Engineer: The target is a LuxR C-terminal-related transcriptional regulator from Dyadobacter: MHLTKFPSFHSNAVIDGFSCLKPREWKILVLIVNDFTNSEIMNALNLKRRTILNLRNSIGDKLGLKDEHTLAIFASANRDVILFRYNLYRAKSGNQAIVLP

The starting binder is a nanobody: QVKLEESGGGSVQAGGSLRLSCAASGHTSSNYTMGWFRQVPGKEREGVARIQRLQFILWYADSVRDRFTISQDNAKNTVYLQMNSLKLEDTAIYYCTLSKGPWTADDTGALVWGQGTQVTVSS

The two are predicted to dock like this:
Amino acid sequence: MHLTKFPSFHSNAVIDGFSCLKPREWKILVLIVNDFTNSEIMNALNLKRRTILNLRNSIGDKLGLKDEHTLAIFASANRDVILFRYNLYRAKSGNQAIVLP
Amino acid sequence: QVKLEESGGGSVQAGGSLRLSCAASGHTSSNYTMGWFRQVPGKEREGVARIQRLQFILWYADSVRDRFTISQDNAKNTVYLQMNSLKLEDTAIYYCTLSKGPWTADDTGALVWGQGTQVTVSS
């Protein structure tokens, strides 16, 4: 899926999916956009492997993606819109940073 | 071309606080990483704190992690370093830096550097 310059216009399903993401899911998605590996994400967020895999599946489900490798491809292809929506999310939900170890 | 101007340095007694500022001018985007290095004369520069501004991803050196806070003002293209509970070993020249790209792609040769601001901590 390729999002246009008008993300709210491109796909209501994708837009609704972003609105369903929980705080840790957003942090994981942003780290995936920045090419962090599962191991690096586990360390950055102090998460166990099972937890990150479950959260990645949850993100994929909310974004309408078929499987886990589709999430990485989606994140790479849609970096700008994901970060735009993330910054909107932070503005409305509190301005929490991701602090690396 | 991007230019960086640091300010806020000076002298303070141990246990005190200072706030450094670094304003970026020129063509910048929110996808820049900005941060701070410090150098004691005769020693290598060491990283202090970094912020990926768009992603709001932060990093701190272990020696400062619970005492220093990096923050930003997007409207002014400015990052700040709040330095609390200062110690004698924090005495150094502090340099603001800017790079494009992710944390792991940093090469000190590819960084834009400010002129430096002196921080002196006395007992």

Where do they meet?

Analyst: The site includes target Asn34, a helical face around Leu83 and Arg90, and the tail from Asn95 to Pro101. The binder's CDR2 loop pairs with that tail, backbone to backbone. Numbering is sequential along each chain, with no antibody scheme. Every structure and binding effect here is computed, not measured.

Engineer: Round one swaps binder Leu54 to Met, Phe56 to Gln and Leu58 to Met. On the target, the first touches Leu83, the second Arg90 and Asn95 through Ile98, the third Ala97 through Leu100. Could this weaken the interaction?

Analyst: Yes, it is predicted to. No reliable pose emerges, so the contacts cannot say which swap is responsible.

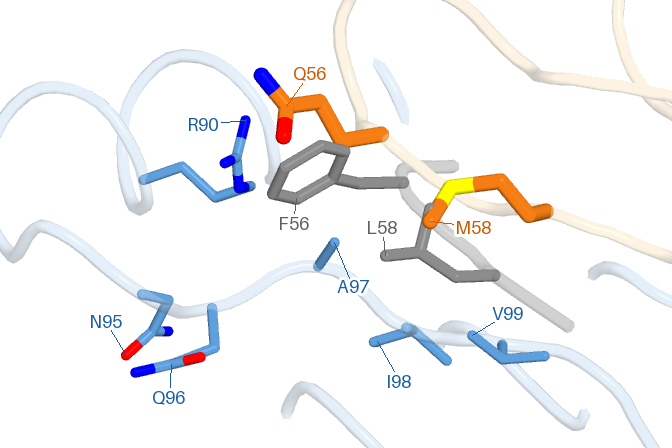
Binder Phe56 to Gln and Leu58 to Met are shown with old side chains gray, new ones orange, and target Arg90 and Asn95 through Val99 blue. Dashes in these pictures mark polar contacts in a single prediction; the text follows the consensus of the predictions, so the two can differ.

Engineer: Binder Ile57, in CDR2, rests against target Asn34, Ile98 and Leu100. How does Ile57 to Ala change affinity?

Analyst: Predicted affinity drops sharply, and the binder's placement becomes uncertain. Alanine is probably too small to fill that largely hydrophobic space.

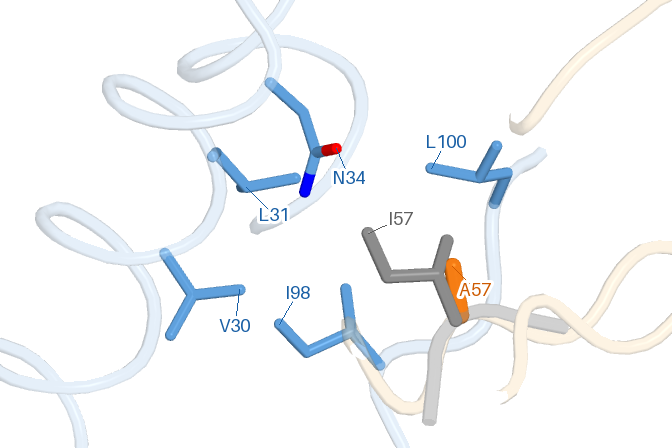
Binder Ile57 to Ala is overlaid on the earlier pose, near target Asn34, Ile98 and Leu100.

Engineer: Next come binder Gln52 to Trp, Phe56 to Leu and Leu58 to Phe. Gln52 hydrogen-bonds to target Asn34, and the others line the tail. Does this improve binding, or is it a liability?

Analyst: It's a predicted liability, with no dependable pose. Added bulk at 52 or 58 may crowd the interface, but no swap is isolated.

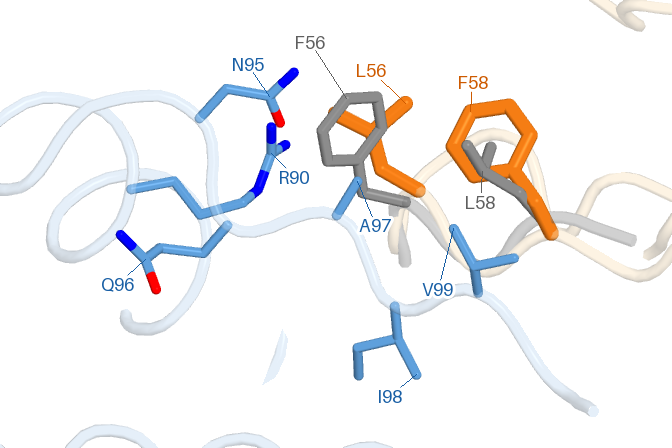
Binder Phe56 to Leu and Leu58 to Phe appear beside target Arg90 and Asn95 through Val99.

Engineer: Do binder Leu54 to Ile, Phe56 to Tyr and Leu58 to Tyr, at the contacts with target Leu83, Arg90 and the tail, improve binding?

Analyst: No, modelled binding gets worse. Without a trustworthy pose, the cause stays open. The starting design remains the running best.

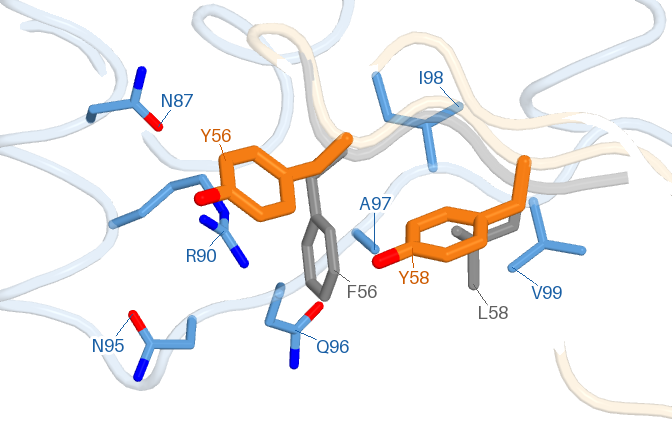
Binder Phe56 to Tyr and Leu58 to Tyr appear with target Asn87, Arg90 and Asn95 through Val99.

Engineer: In the binder's CDR3, Thr104 and Ala105 make no steady contact. Does the variant with Thr104 to Arg and Ala105 to Pro weaken or strengthen the association?

Analyst: It strengthens the predicted association and becomes the running best. Arg104 forms a salt bridge with target Glu40 and lies against target Asp35, hydrogen-bonding to its backbone. Pro105 meets target Phe36. A positive charge plausibly suits this acidic patch, and proline may steady the loop, though their shares cannot be separated.

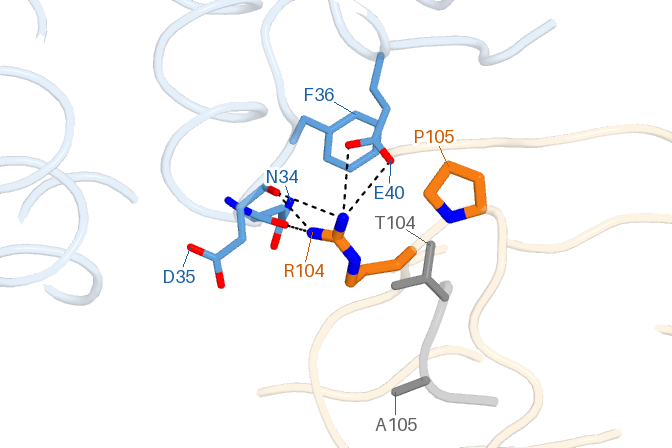
Binder Thr104 to Arg and Ala105 to Pro are drawn with target Asp35, Phe36 and Glu40.

Engineer: Do binder Leu58 to Ser and Pro105 to Met make the association less stable? The leucine side chain touches target Ala97 and Val99, and the proline touches Phe36.

Analyst: Yes, it is computed to be less stable. Ser58 keeps the backbone bonds to target Ile98 and Leu100 but loses the packing, while Met105 finds no steady partner. Either loss of nonpolar contact could explain it.

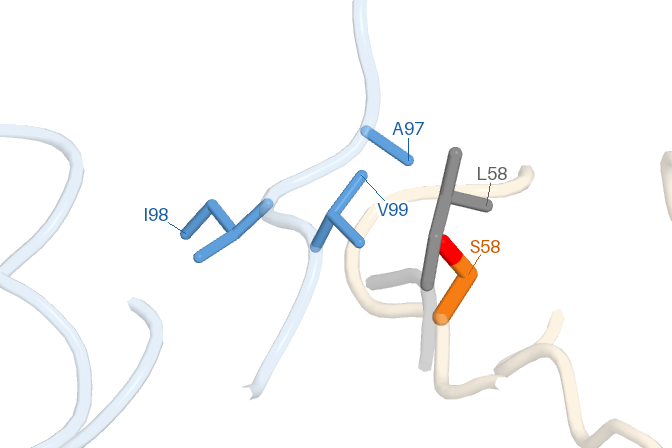
Binder Leu58 to Ser appears beside target Ala97, Ile98 and Val99.

Engineer: The next round takes binder Leu54 to Ile, Leu58 to Pro and Pro102 to Met. Leu54's backbone now bonds to target Asn87, Leu58 pairs with the tail, and Pro102 grazes target Asn34. Could this weaken the interaction?

Analyst: Yes, severely in the prediction, which gives no settled pose. Proline lacks a backbone amide hydrogen, so it may break the tail pairing, although the other swaps could contribute.

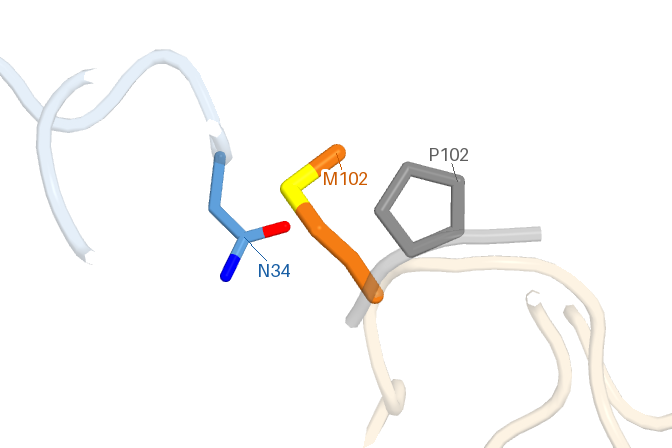
Binder Pro102 to Met is overlaid on the earlier pose, beside target Asn34.

Engineer: How do binder Ile57 to Arg, Trp103 to Tyr and Arg104 to Tyr change affinity? On the target, the first touches Ile98 and Leu100, the second Phe36 and Leu100, the third Asp35 and Glu40.

Analyst: They are expected to lower it greatly, and the binder cannot be reliably placed. Putting a charge among hydrophobic residues while removing one from the acidic patch is a plausible cause.

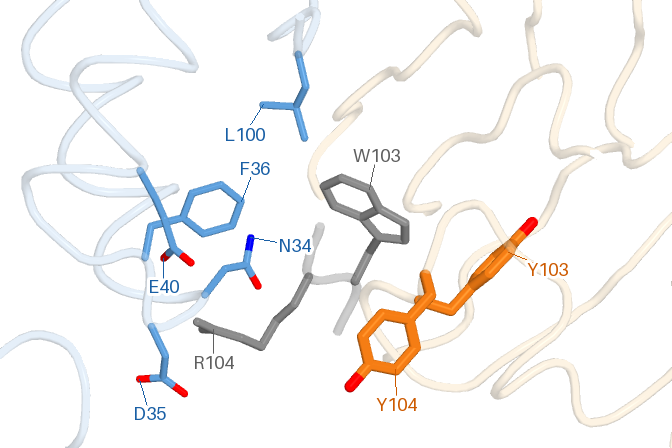
Binder Arg104 to Tyr and Trp103 to Tyr are overlaid on the earlier pose, near target Asp35, Phe36, Glu40 and Leu100.

Engineer: Binder Gln52 and Pro102 now only brush target Asn34, while binder Arg104 holds the acidic patch. Do Gln52 to Glu, Pro102 to Ile and Arg104 to Leu improve binding, or are they a liability?

Analyst: They're a large predicted liability, leaving no clear pose. Leucine cannot make the salt bridge, which may be part of the cost.

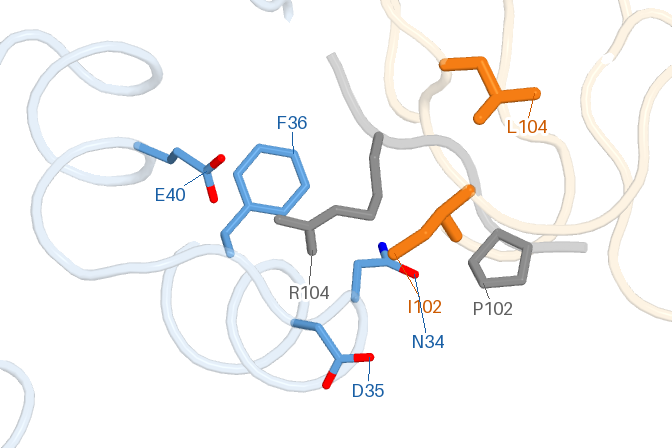
Binder Arg104 to Leu and Pro102 to Ile are overlaid on the earlier pose, near target Asn34, Asp35 and Glu40.

Engineer: Does binder Arg104 to Phe alone, opposite target Asp35 and Glu40, improve binding?

Analyst: No, predicted binding is far worse and the pose uncertain. A bulky, uncharged ring seems a poor partner for those acids.

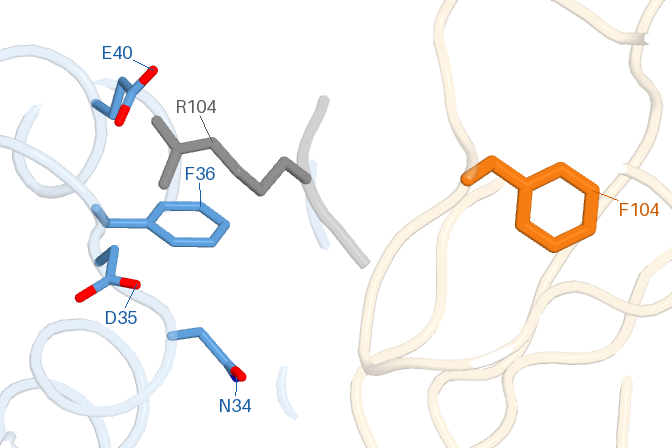
Binder Arg104 to Phe is overlaid on the earlier pose, near target Asp35, Phe36 and Glu40.

Engineer: Now take binder Phe56 to Asp, Leu58 to Ile and Gly109 to Lys. Phe56 lies against target Arg90 and the tail, Leu58 against the tail, and Gly109 has no steady contact. Does this weaken or strengthen the association?

Analyst: Neither, as modelled, so the running best stands. Asp56 forms a salt bridge with target Arg90, Ile58 touches target Val99, and both keep their backbone bonds. Lys109 finds no partner. The charge pair may offset the lost ring.

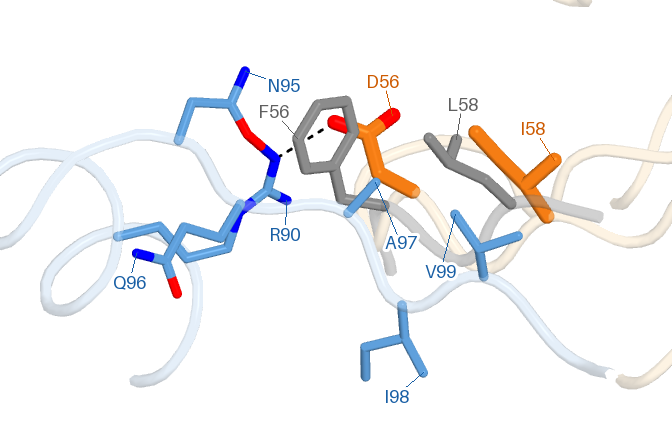
Binder Phe56 to Asp and Leu58 to Ile appear with target Arg90 and Asn95 through Val99.

Engineer: Binder Ile57 and Leu58 together cover target Ala97 through Leu100. Do Ile57 to Tyr and Leu58 to Gly make the association less stable?

Analyst: Yes, much less stable by prediction, with no credible pose. Tyrosine may fit badly, and glycine may loosen the paired backbone.

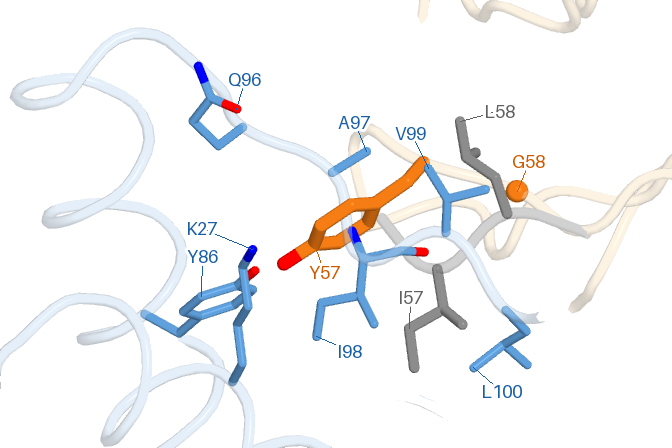
Binder Ile57 to Tyr and Leu58 to Gly are overlaid on the earlier pose, near target Tyr86 and Gln96 through Leu100.

Engineer: Could binder Phe56 to Arg, Ile57 to Asn and Leu58 to Phe, along target Arg90 and the tail, weaken the interaction?

Analyst: Yes, the computed loss is large and the placement doubtful. Arginine might repel target Arg90, and asparagine gives up hydrophobic surface, but neither is tested alone.

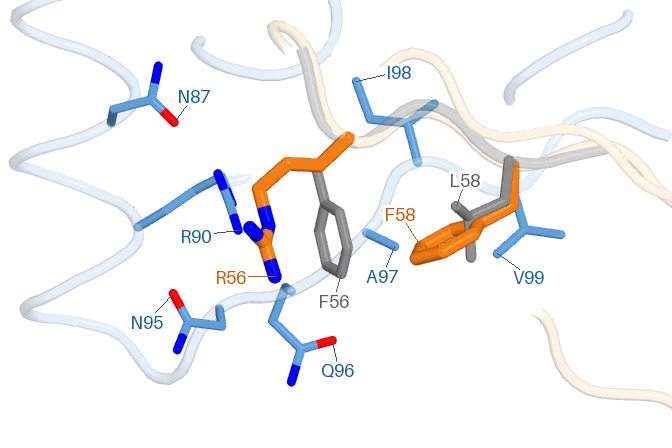
Binder Phe56 to Arg and Leu58 to Phe are overlaid on the earlier pose, near target Arg90 and Asn95 through Val99.

Engineer: How does binder Ile57 to Leu, against target Ile98 and Leu100, change affinity?

Analyst: Predicted affinity is about unchanged, and isoleucine stays. Leu57 keeps the contact with target Ile98 but loses Leu100, and two contacts elsewhere slip. Similar size and nonpolar character apparently suffice.

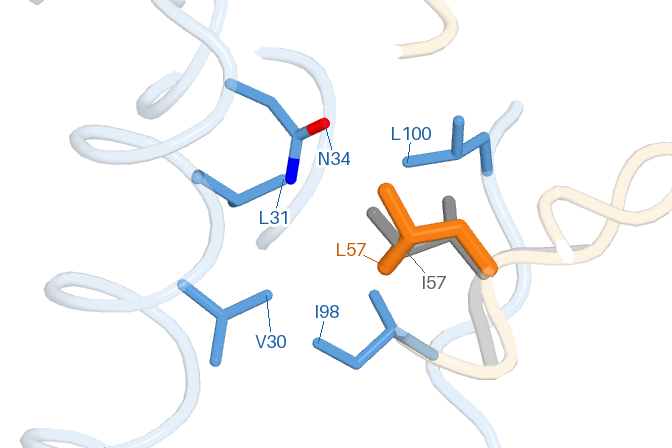
Binder Ile57 to Leu is drawn among target Val30, Leu31, Asn34, Ile98 and Leu100.

Engineer: Does binder Ile57 to Tyr alone, at those same contacts, improve binding, or is it a liability?

Analyst: It's a severe predicted liability, without a convincing pose. Together with alanine and leucine, it suggests a space sized for a medium aliphatic side chain.

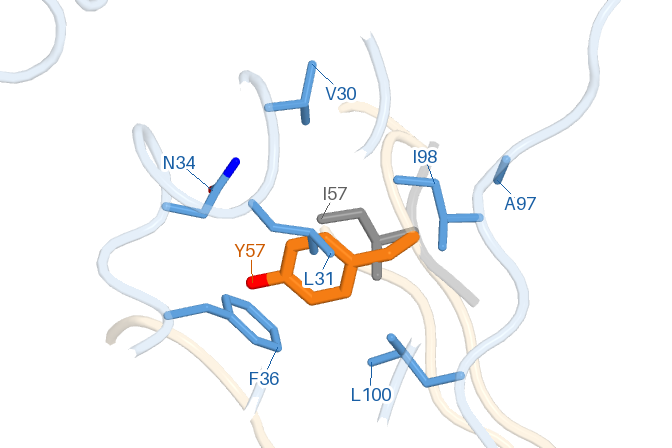
Binder Ile57 to Tyr is drawn among target Leu31, Asn34, Phe36, Ile98 and Leu100.

Engineer: Binder Asn31, in CDR1, has no steady contact. Does Asn31 to Asp improve binding?

Analyst: Yes, modelled binding improves, and the swap joins the running best. Asp31 forms a salt bridge with target Arg79, and binder Gln55 gains contact with target Asn34. The likely benefit is a complementary charge with almost no change in shape.

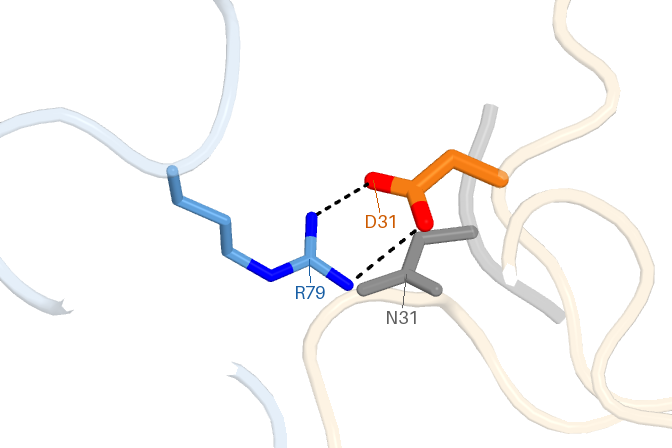
Binder Asn31 to Asp appears beside target Arg79.

Engineer: Binder Gln52 grazes target Asn34, Gln55 touches target Val30, Asn34 and Leu83, and Phe56 leans on target Arg90 and Ala97. Do Gln52 to His, Gln55 to Ser and Phe56 to Leu weaken or strengthen the association?

Analyst: They strengthen it greatly in the prediction, and all are kept. His52 only brushes target Asn34 and Arg79, and Ser55 hydrogen-bonds to that asparagine. Leu56 touches target Arg90, Asn95 and Ala97, keeping the backbone bond to Ile98. Binder Trp103 gains a backbone hydrogen bond to target Asn34 and packing against Asn34 and Phe36. Smaller side chains may let both loops settle closer, but no single swap can take the credit.

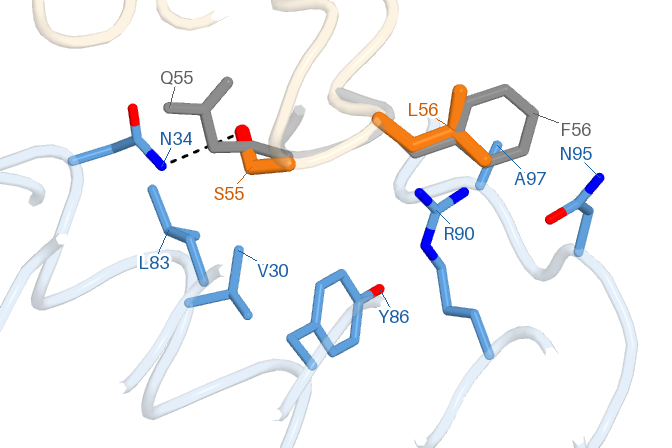
Binder Phe56 to Leu and Gln55 to Ser appear with target Val30, Asn34, Leu83, Arg90, Asn95 and Ala97.

Engineer: Which design is best overall?

Analyst: The one carrying Asp31, His52, Ser55, Leu56, Arg104 and Pro105. Its interface is confidently modelled, and it is predicted to bind far better than the start: QVKLEESGGGSVQAGGSLRLSCAASGHTSSDYTMGWFRQVPGKEREGVARIHRLSLILWYADSVRDRFTISQDNAKNTVYLQMNSLKLEDTAIYYCTLSKGPWRPDDTGALVWGQGTQVTVSS

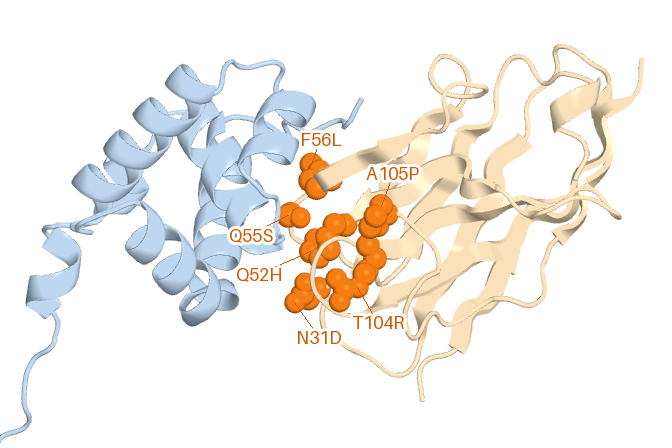
The whole final complex shows the target in pale blue, the binder in pale orange, and side chains changed from the start as orange spheres.

Engineer: What does this target want from a binder?

Analyst: The predictions favor backbone pairing from binder positions 56 and 58 to target Ile98 and Leu100, with isoleucine or leucine at 57 and a similar aliphatic side chain at 58. Binder Trp59, Tyr60 and Arg65 also hold the tail, though none is varied. Around target Asn34, they favor binder His52, Ser55 and Leu56 as a set, with Trp103 close by.

They also favor an acid at binder 31, facing target Arg79, and binder Arg104 with Pro105. That pair's contacts do not appear in the final interface, so its role there is less certain. They disfavor alanine or tyrosine at 57 and phenylalanine at 104. On weaker evidence from combined swaps, they also argue against polar residues at 57 and proline, glycine, serine or aromatic rings at 58.